Designing a nanobody against a bacterial large polyvalent protein associated domain-containing protein

Target sequence: MKTGLLEVMEQVRIYFKENLPKYTVLKIRKKSYHPDDSHLYMAAAKKDDGTYAVWTCWNQKLKSLNHGHYGLQSKEDCEKVMDGFYYSGDSG

Starting nanobody, numbered sequentially along the chain: QVQLVESGGGLVQPRGSLRLSCAASGFVSSIYDISWYRQAPGKEREMVSTIFFRVNFTNYSDSVKGRFTISRDNAKNTVYLHMNSLKPEDTAVYYCNAFARYREPWGQGTQVTVSS

Predicted structure:
């Protein structure tokens, strides 16, 4: 039961402490996809220099963050980036 | 799957301009954003610019801000990098990369050379 979202959130925070110590995680969000139960985890983080980033990883690659959007200027920019992953009404 | 093909690279003089294209094909509806990266000889690949498809937001590295513009033609499934006021330090292979559902494909790269 405890292997779900809370465990992944803890793994992400540990990864940041060990590998990206200049960043402080501010928020973690999750988007789930059907029917294959893929999950995208997103972490908004603030760097010591005052810039922000959004990092992502798929649940299949939980031991490393796969993609980062760096040099963001605010928490609001992080929210915009993360919101872009939640739009599910996409029609090709 | 999603495939990306870059084009438009070439040799240009300082202060010149160039437009790169990143044509996307396949499951293009799965794409969240497209980024341009560049890699100069002996250097690490670095982010240049990102355009997000599902929100009105673009991002630029400090080194290109004000000189480069990223844009998208939805009808052609193509993202452009408009490069102005080019400098010798902009010389690199430019790659496009998509962040898409399940996949993060890269293009093959296109060479930009700014010679003094």
């Amino acid at each position: 039961m405890k292997t779900g979202l809370l465990e992944v959130m803890e793994q992400v925070r540990i990864y940041f402490k060990e590998n990206l110590p200049k960043y402080t995680v501010l928020k973690i969000r999750k988007k789930s996809y059907h029917p294959d139960d893929s999950h995208l985890y997103m972490a908004a983080a603030k760097k010591d220099d005052g810039t922000y980033a959004v990092w992502t990883c798929w649940n299949q690659k939980l031991k490393s963050l796969n993609h980062g959007h760096y040099g963001l200027q605010s928490k609001e920019d992080c929210e915009k980036v993360m919101d872009g992953f939640y739009y599910s009404g996409d029609s090709g | 799957q999603v495939q990306l093909v870059e084009s438009g690279g070439g040799l240009v003089q300082p202060r010149g301009s160039l437009r790169l294209s990143c044509a996307a094909s396949g499951f293009v509806s799965s794409i969240y954003d497209i980024s341009w990266y560049r890699q100069a000889p002996g250097k690490e690949r670095e982010m240049v610019s990102t355009i997000f498809f599902r929100v009105n937001f673009t991002n630029y590295s400090d080194s290109v801000k004000g000189r480069f513009t990223i844009s998208r033609d939805n009808a052609k499934n193509t993202v452009y990098l408009h490069m102005n006021s080019l400098k010798p330090e902009d010389t690199a292979v430019y790659y496009c990369n998509a962040f898409a559902r399940y996949r993060e494909p890269w293009g093959q790269g296109t060479q930009v050379t700014v010679s003094s």

All structures and binding outcomes here come from computer prediction, and none has been measured.

1. Q: F57, in the nanobody's CDR2, rests against the target's L72, D77 and V81, where a strand meets a helix. What does F57H do?

A: The variant ranks worse, so the starting design stays. No reliable complex is predicted. Histidine is smaller and more polar, and probably makes a poorer partner for leucine and valine.

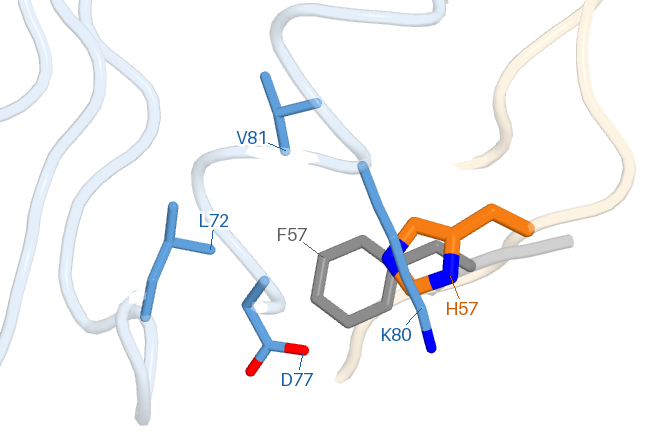
F57H beside target L72, D77, K80 and V81, with the old side chain gray, the new one orange and the target's residues blue. Only one of the repeated predictions is pictured each time, with dashes for its possible hydrogen bonds; the text follows the consensus of the predictions, so the two can differ.

2. Q: What if two nanobody tyrosines lose their hydroxyls, through Y32F and Y102F? In CDR1, Y32 hydrogen-bonds to target Y33 and touches F85. In CDR3, Y102 hydrogen-bonds to target D36 and lies against it and S38.

A: Computed binding goes up sharply, making this the best design so far. F32 packs against target Y33 and F85, while F102 only grazes D36. A plain ring may suit that aromatic patch better, though the gain cannot be assigned to either mutation.

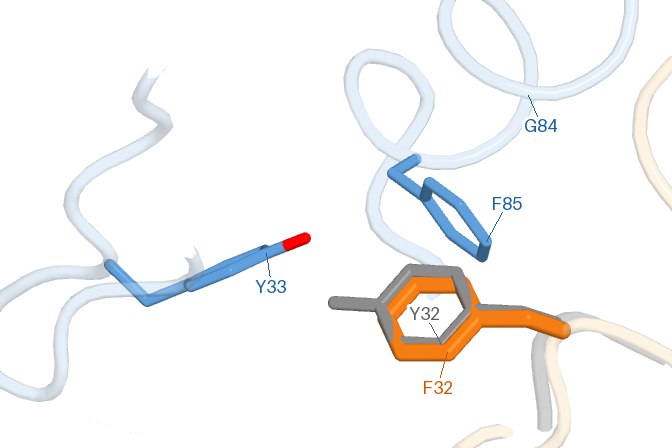
Y32F with target Y33, G84 and F85.

3. Q: How do T50Y, F52L, R54L and F102M fare together? In CDR2, T50 brushes target H69, F52 sits on H69 and V81, and R54 lies along G84, Y87 and S88, hydrogen-bonding to the backbone of the latter two. F102 is just within reach of target D36.

A: They score far below the best design so far and are dropped. The model cannot place this variant with confidence. Losing the F52 ring and R54's hydrogen bonds could both contribute.

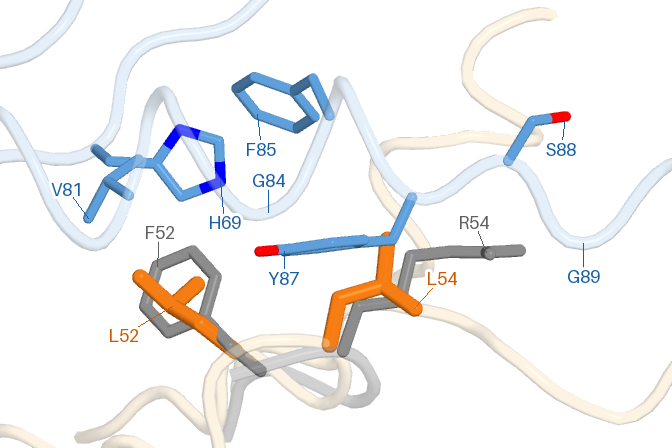
R54L and F52L laid onto the earlier design's pose, near target H69, V81, G84 and Y87.

4. Q: Nanobody S29, in CDR1, skims target G89, while N59, in CDR2, hydrogen-bonds to the backbone of target Y70 and touches L72. What comes of S29E with N59F?

A: The pair ranks far worse and is discarded. Its position on the target is uncertain. Phenylalanine cannot hydrogen-bond to the strand and may be too bulky there, although the new charge at 29 could also matter.

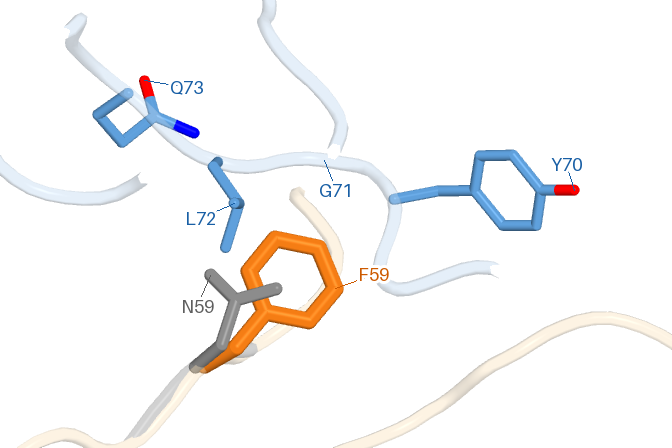
N59F laid onto the earlier design's pose, beside target Y70, G71, L72 and Q73.

5. Q: F99, in CDR3, nestles among the target's strand residues T56, W58, H67 and H69 and the helix residue F85. What happens with F99Y?

A: The variant is superior by the score and becomes the best design so far. Y99 keeps most of the packing and adds hydrogen bonds to target T56 and W58. This lone mutation isolates the hydroxyl, which likely helps by finding polar partners inside a largely aromatic site.

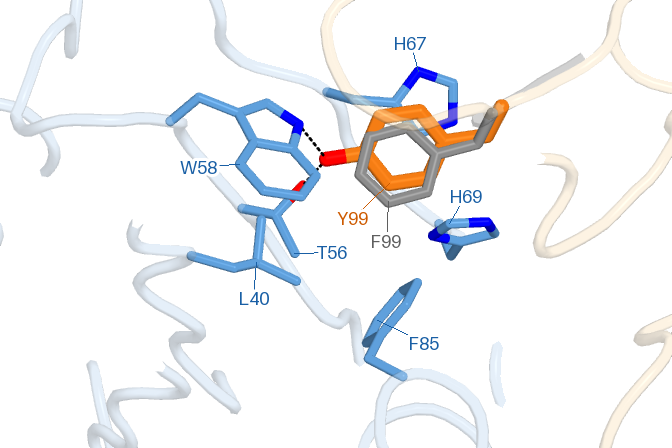
F99Y among target L40, T56, W58, H67, H69 and F85.

6. Q: What about D33S with F102Y? The nanobody's D33, in CDR1, hydrogen-bonds to and leans on target H69, and F102 now lies against target S38 and W58.

A: Computed binding goes down, and neither mutation is kept. S33 holds the hydrogen bond to H69 but loses the packing. Y102 bonds to target D36 again and leaves S38 and W58. Reduced packing at either position may explain the decline.

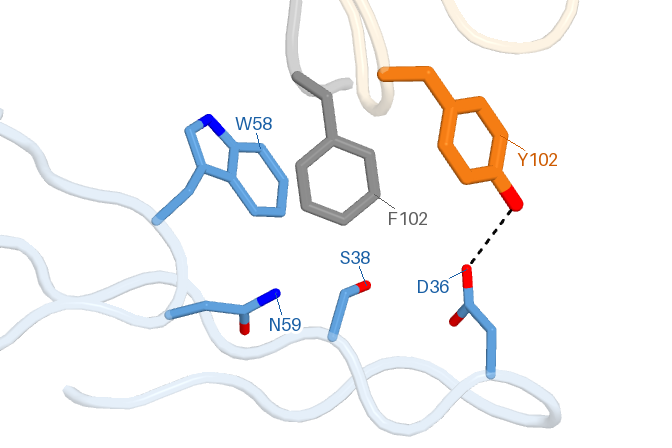
F102Y with target D36, S38, W58 and N59.

7. Q: S29 has no lasting target contact, F32 meets target Y33, W58 and F85, F52 covers H69 and V81, and F57 touches L72, D77, K80 and V81. How does the nanobody take S29A, F32W, F52Y and F57N?

A: It is far inferior by the score, and the set is abandoned. No dependable pose emerges. Three interface phenylalanines change at once, so the cause is unclear, but a small polar residue at 57 echoes the setback with F57H.

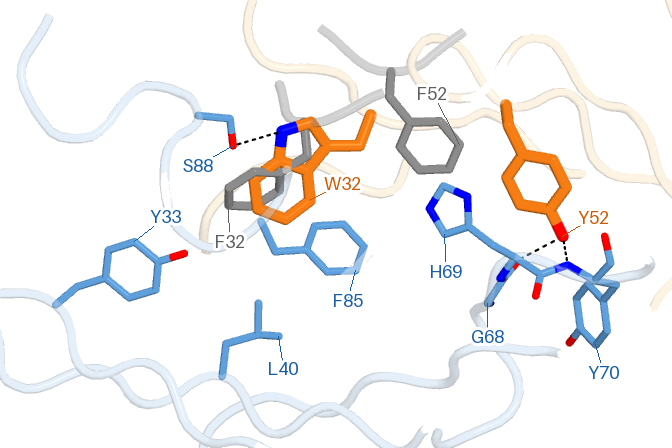
F32W and F52Y near target Y33, L40, H69 and F85.

8. Q: What follows from R101K, F102L, R103S and E104S in CDR3? R101 and F102 both touch target W58, and F102 also reaches S38. R103 has no stable contact, while E104 sits against target H67 and hydrogen-bonds to it.

A: The variant scores above the best design so far and replaces it, with all four mutations carried forward. K101 packs against target Y33 and W58 and forms a salt bridge with D36. L102 stays on W58, S103 remains free and S104 only brushes H67. Nanobody V55 also gains contact with target K80. The salt bridge is a plausible source of the gain, but no variant tests it alone.

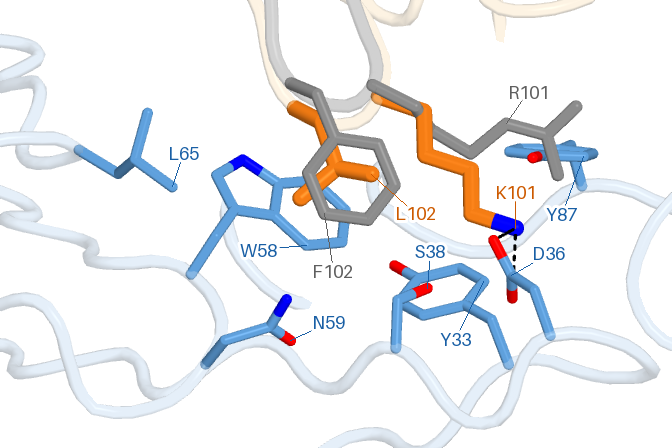
R101K and F102L with target Y33, D36, S38 and W58.

9. Q: What is the effect of V55L, F57Y, Y99I and K101L? In CDR2, V55 touches target K80 and D83, and F57 sits on L72 and the helix. In CDR3, Y99 hydrogen-bonds to target T56 and W58, and K101 pairs with D36.

A: Computed binding falls steeply, so none is retained. The prediction settles on no clear complex. Isoleucine and leucine cannot supply the hydrogen bonds or the salt bridge, which may account for part of the loss.

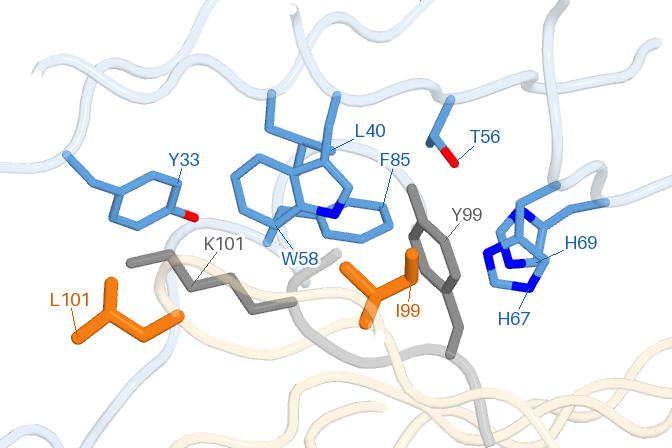
Y99I and K101L near target Y33, T56, W58, H67 and F85.

10. Q: Nanobody N59 now just rests on target L72. How does N59Y compare?

A: It ranks far worse, and asparagine stays. Y59 makes no persistent contact with the target. Taken with the N59F variant, this suggests that a large ring fits poorly beside this strand.

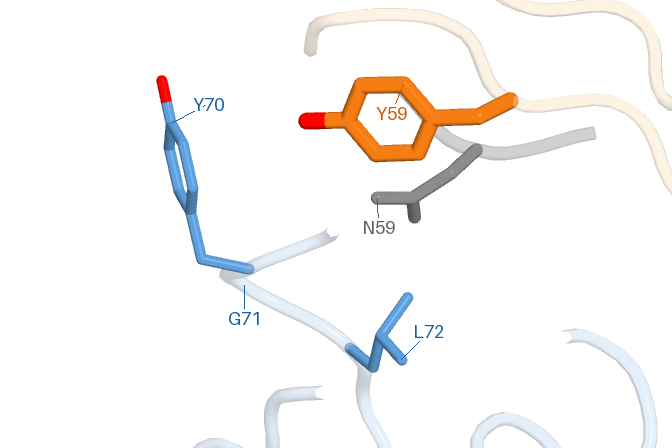
N59Y beside target Y70, G71 and L72.

11. Q: F52 spans the target's strand residue H69 and helix residue V81. What does F52S make of that position?

A: The variant scores far below the best design so far and is set aside. S52 holds on to neither residue, and nanobody V55 loses target K80. Serine is probably too short to bridge the gap, which may loosen the rest of CDR2.

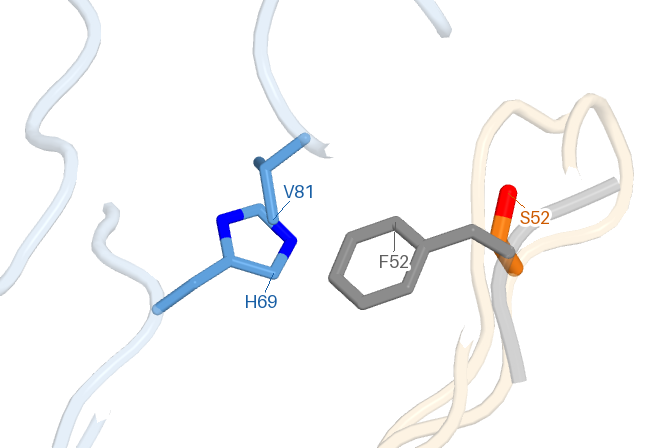
F52S with target H69 and V81.

12. Q: R54 lies on target G84 and Y87, N97 in CDR3 grazes H67, Y99 bonds to T56 and W58, and L102 touches W58. Where do R54S, N97Y, Y99L and L102I leave the design?

A: Far inferior by the score, so the best design so far stands. The modelled placement is unreliable. Removing Y99's ring and hydroxyl is one likely cost, though the other mutations cannot be cleared.

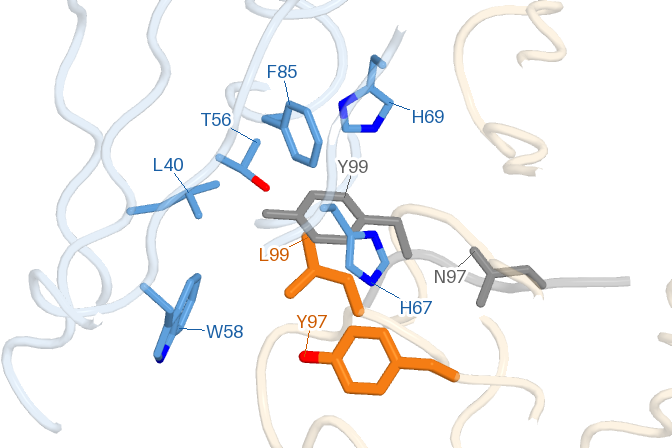
Y99L and N97Y near target T56, W58, H67, H69 and F85.

13. Q: What about S29L, S30I, F32M and Y99S? The two CDR1 serines have no regular target contact, while F32 and Y99 both contact target W58 and F85.

A: Computed binding goes down a long way, and the mutations are dropped. No trustworthy complex is found. Both rings facing W58 and F85 are gone, which probably leaves that aromatic surface poorly covered.

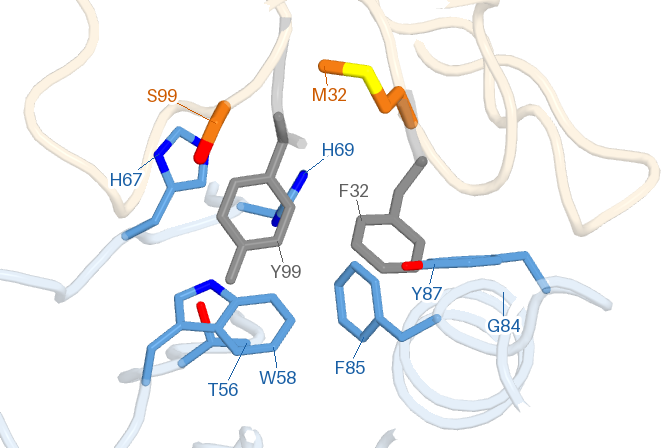
Y99S and F32M laid onto the earlier design's pose, near target T56, W58, H67, H69 and F85.

14. Q: Nanobody D33 hydrogen-bonds to target H69, R54 rests on G84 and Y87, Y99 bonds to T56 and W58, and S104 skims H67. How do D33N, R54K, Y99F and S104I perform?

A: The variant ranks worse and is not kept. N33 only grazes target H69 and F85, while K54 keeps arginine's contacts. F99 packs widely, reaching target L40, but loses both hydrogen bonds. I104 settles on target L65, N66 and H67, and new hydrogen bonds join nanobody N97 to H67 and the A100 backbone to W58. These additions apparently fail to offset the losses at 33 and 99, consistent with the earlier gain from F99Y.

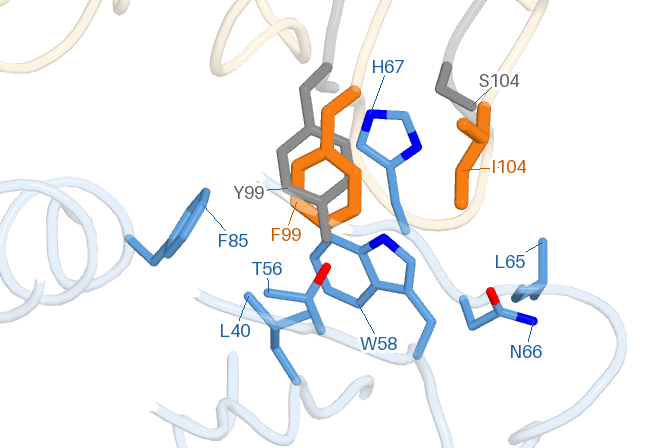
Y99F and S104I with target T56, W58, L65, N66 and H67.

15. Q: S29 has no fixed partner, F32 and Y99 share target W58 and F85, and A100 in CDR3 brushes W58. What results from S29F, F32L, Y99L and A100Y?

A: The variant scores far below the best design so far, which remains in place. The model gives no firm pose. New rings at 29 and 100 do not seem to make up for those removed at 32 and 99, and might add crowding.

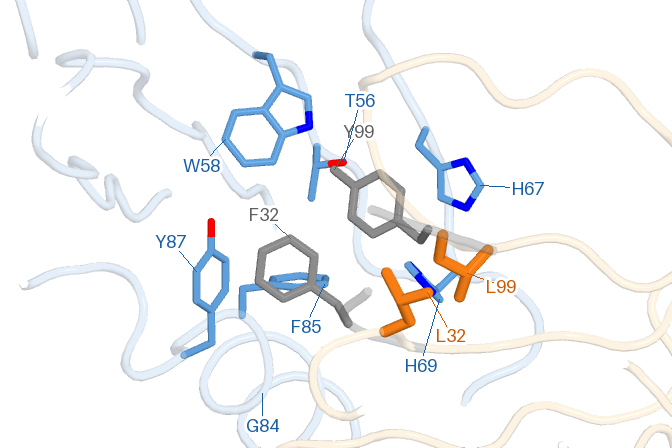
Y99L and F32L laid onto the earlier design's pose, near target T56, W58, H67, H69 and F85.

16. Q: F57 contacts target L72, D77, K80 and V81. How does the larger ring of F57W fare?

A: It is far inferior by the score, so phenylalanine stays. W57 keeps K80 and V81 but loses L72 and D77, and nanobody V55 slips off K80. Since histidine also does worse, this site appears to need a close match in both size and hydrophobicity.

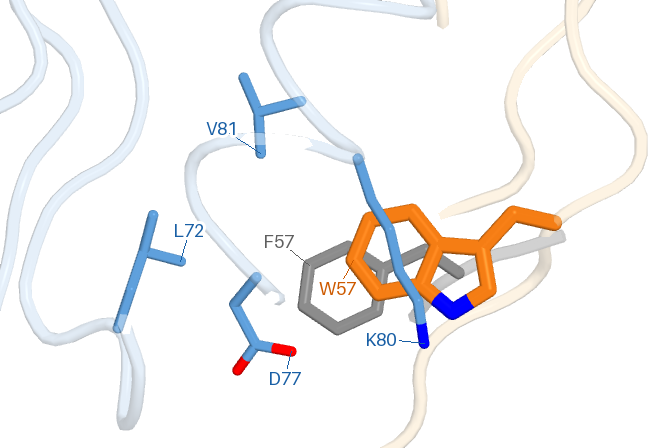
F57W with target L72, D77, K80 and V81.

17. Q: Y99 hydrogen-bonds to target T56 and W58 and packs against H67, H69 and F85. What does Y99K change?

A: Computed binding drops heavily, and tyrosine is retained. K99 still touches H67, H69 and F85, but both hydrogen bonds disappear, as does nanobody V55's contact with target K80. A flexible, positively charged chain is probably a poor fit among these rings.

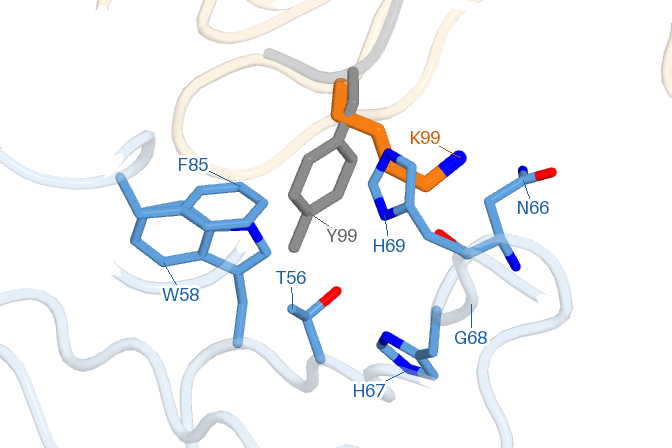
Y99K among target T56, W58, H67, H69 and F85.

The best design overall is variant 8, which ranks far better than the start and has a confidently predicted interface. Relative to the start, it carries Y32F, F99Y, R101K, Y102L, R103S and E104S.

Final nanobody: QVQLVESGGGLVQPRGSLRLSCAASGFVSSIFDISWYRQAPGKEREMVSTIFFRVNFTNYSDSVKGRFTISRDNAKNTVYLHMNSLKPEDTAVYYCNAYAKLSSPWGQGTQVTVSS

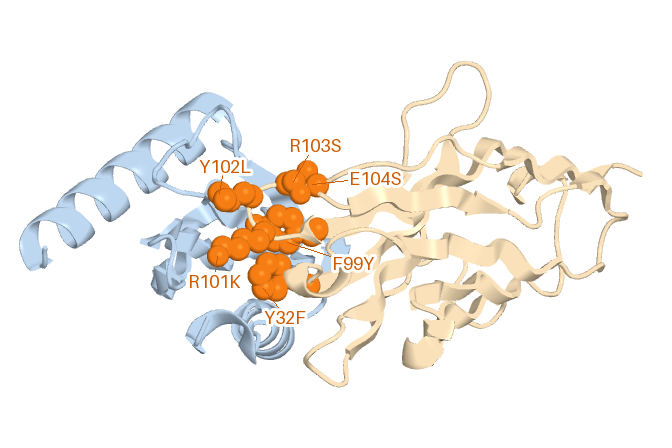
The final complex, with the target pale blue, the nanobody pale orange and side chains that differ from the start as orange spheres.

So what does this target want? The predictions favor three well-fitted rings on the nanobody, each supported by a single mutation. Tyrosine at 99 packs among target H67, H69 and F85 and hydrogen-bonds to T56 and W58. Phenylalanine at 52 bridges target H69 and V81, and phenylalanine at 57 sits between L72 and the helix.

On weaker evidence, from grouped mutations, they favor phenylalanine at 32 against target Y33, W58 and F85, and aspartate at 33 bonded to H69. They also favor lysine at 101 pairing with target D36, and a nonpolar residue such as leucine at 102 against W58. Nanobody R54 and V55 add packing along the helix and the loop after it.

The predictions disfavor a bulky ring in place of nanobody N59, a much smaller residue at 52, a larger or more polar one at 57, and a non-aromatic one at 99. Every variant that replaces a ring at 52, 57 or 99 with a non-aromatic side chain ranks far worse.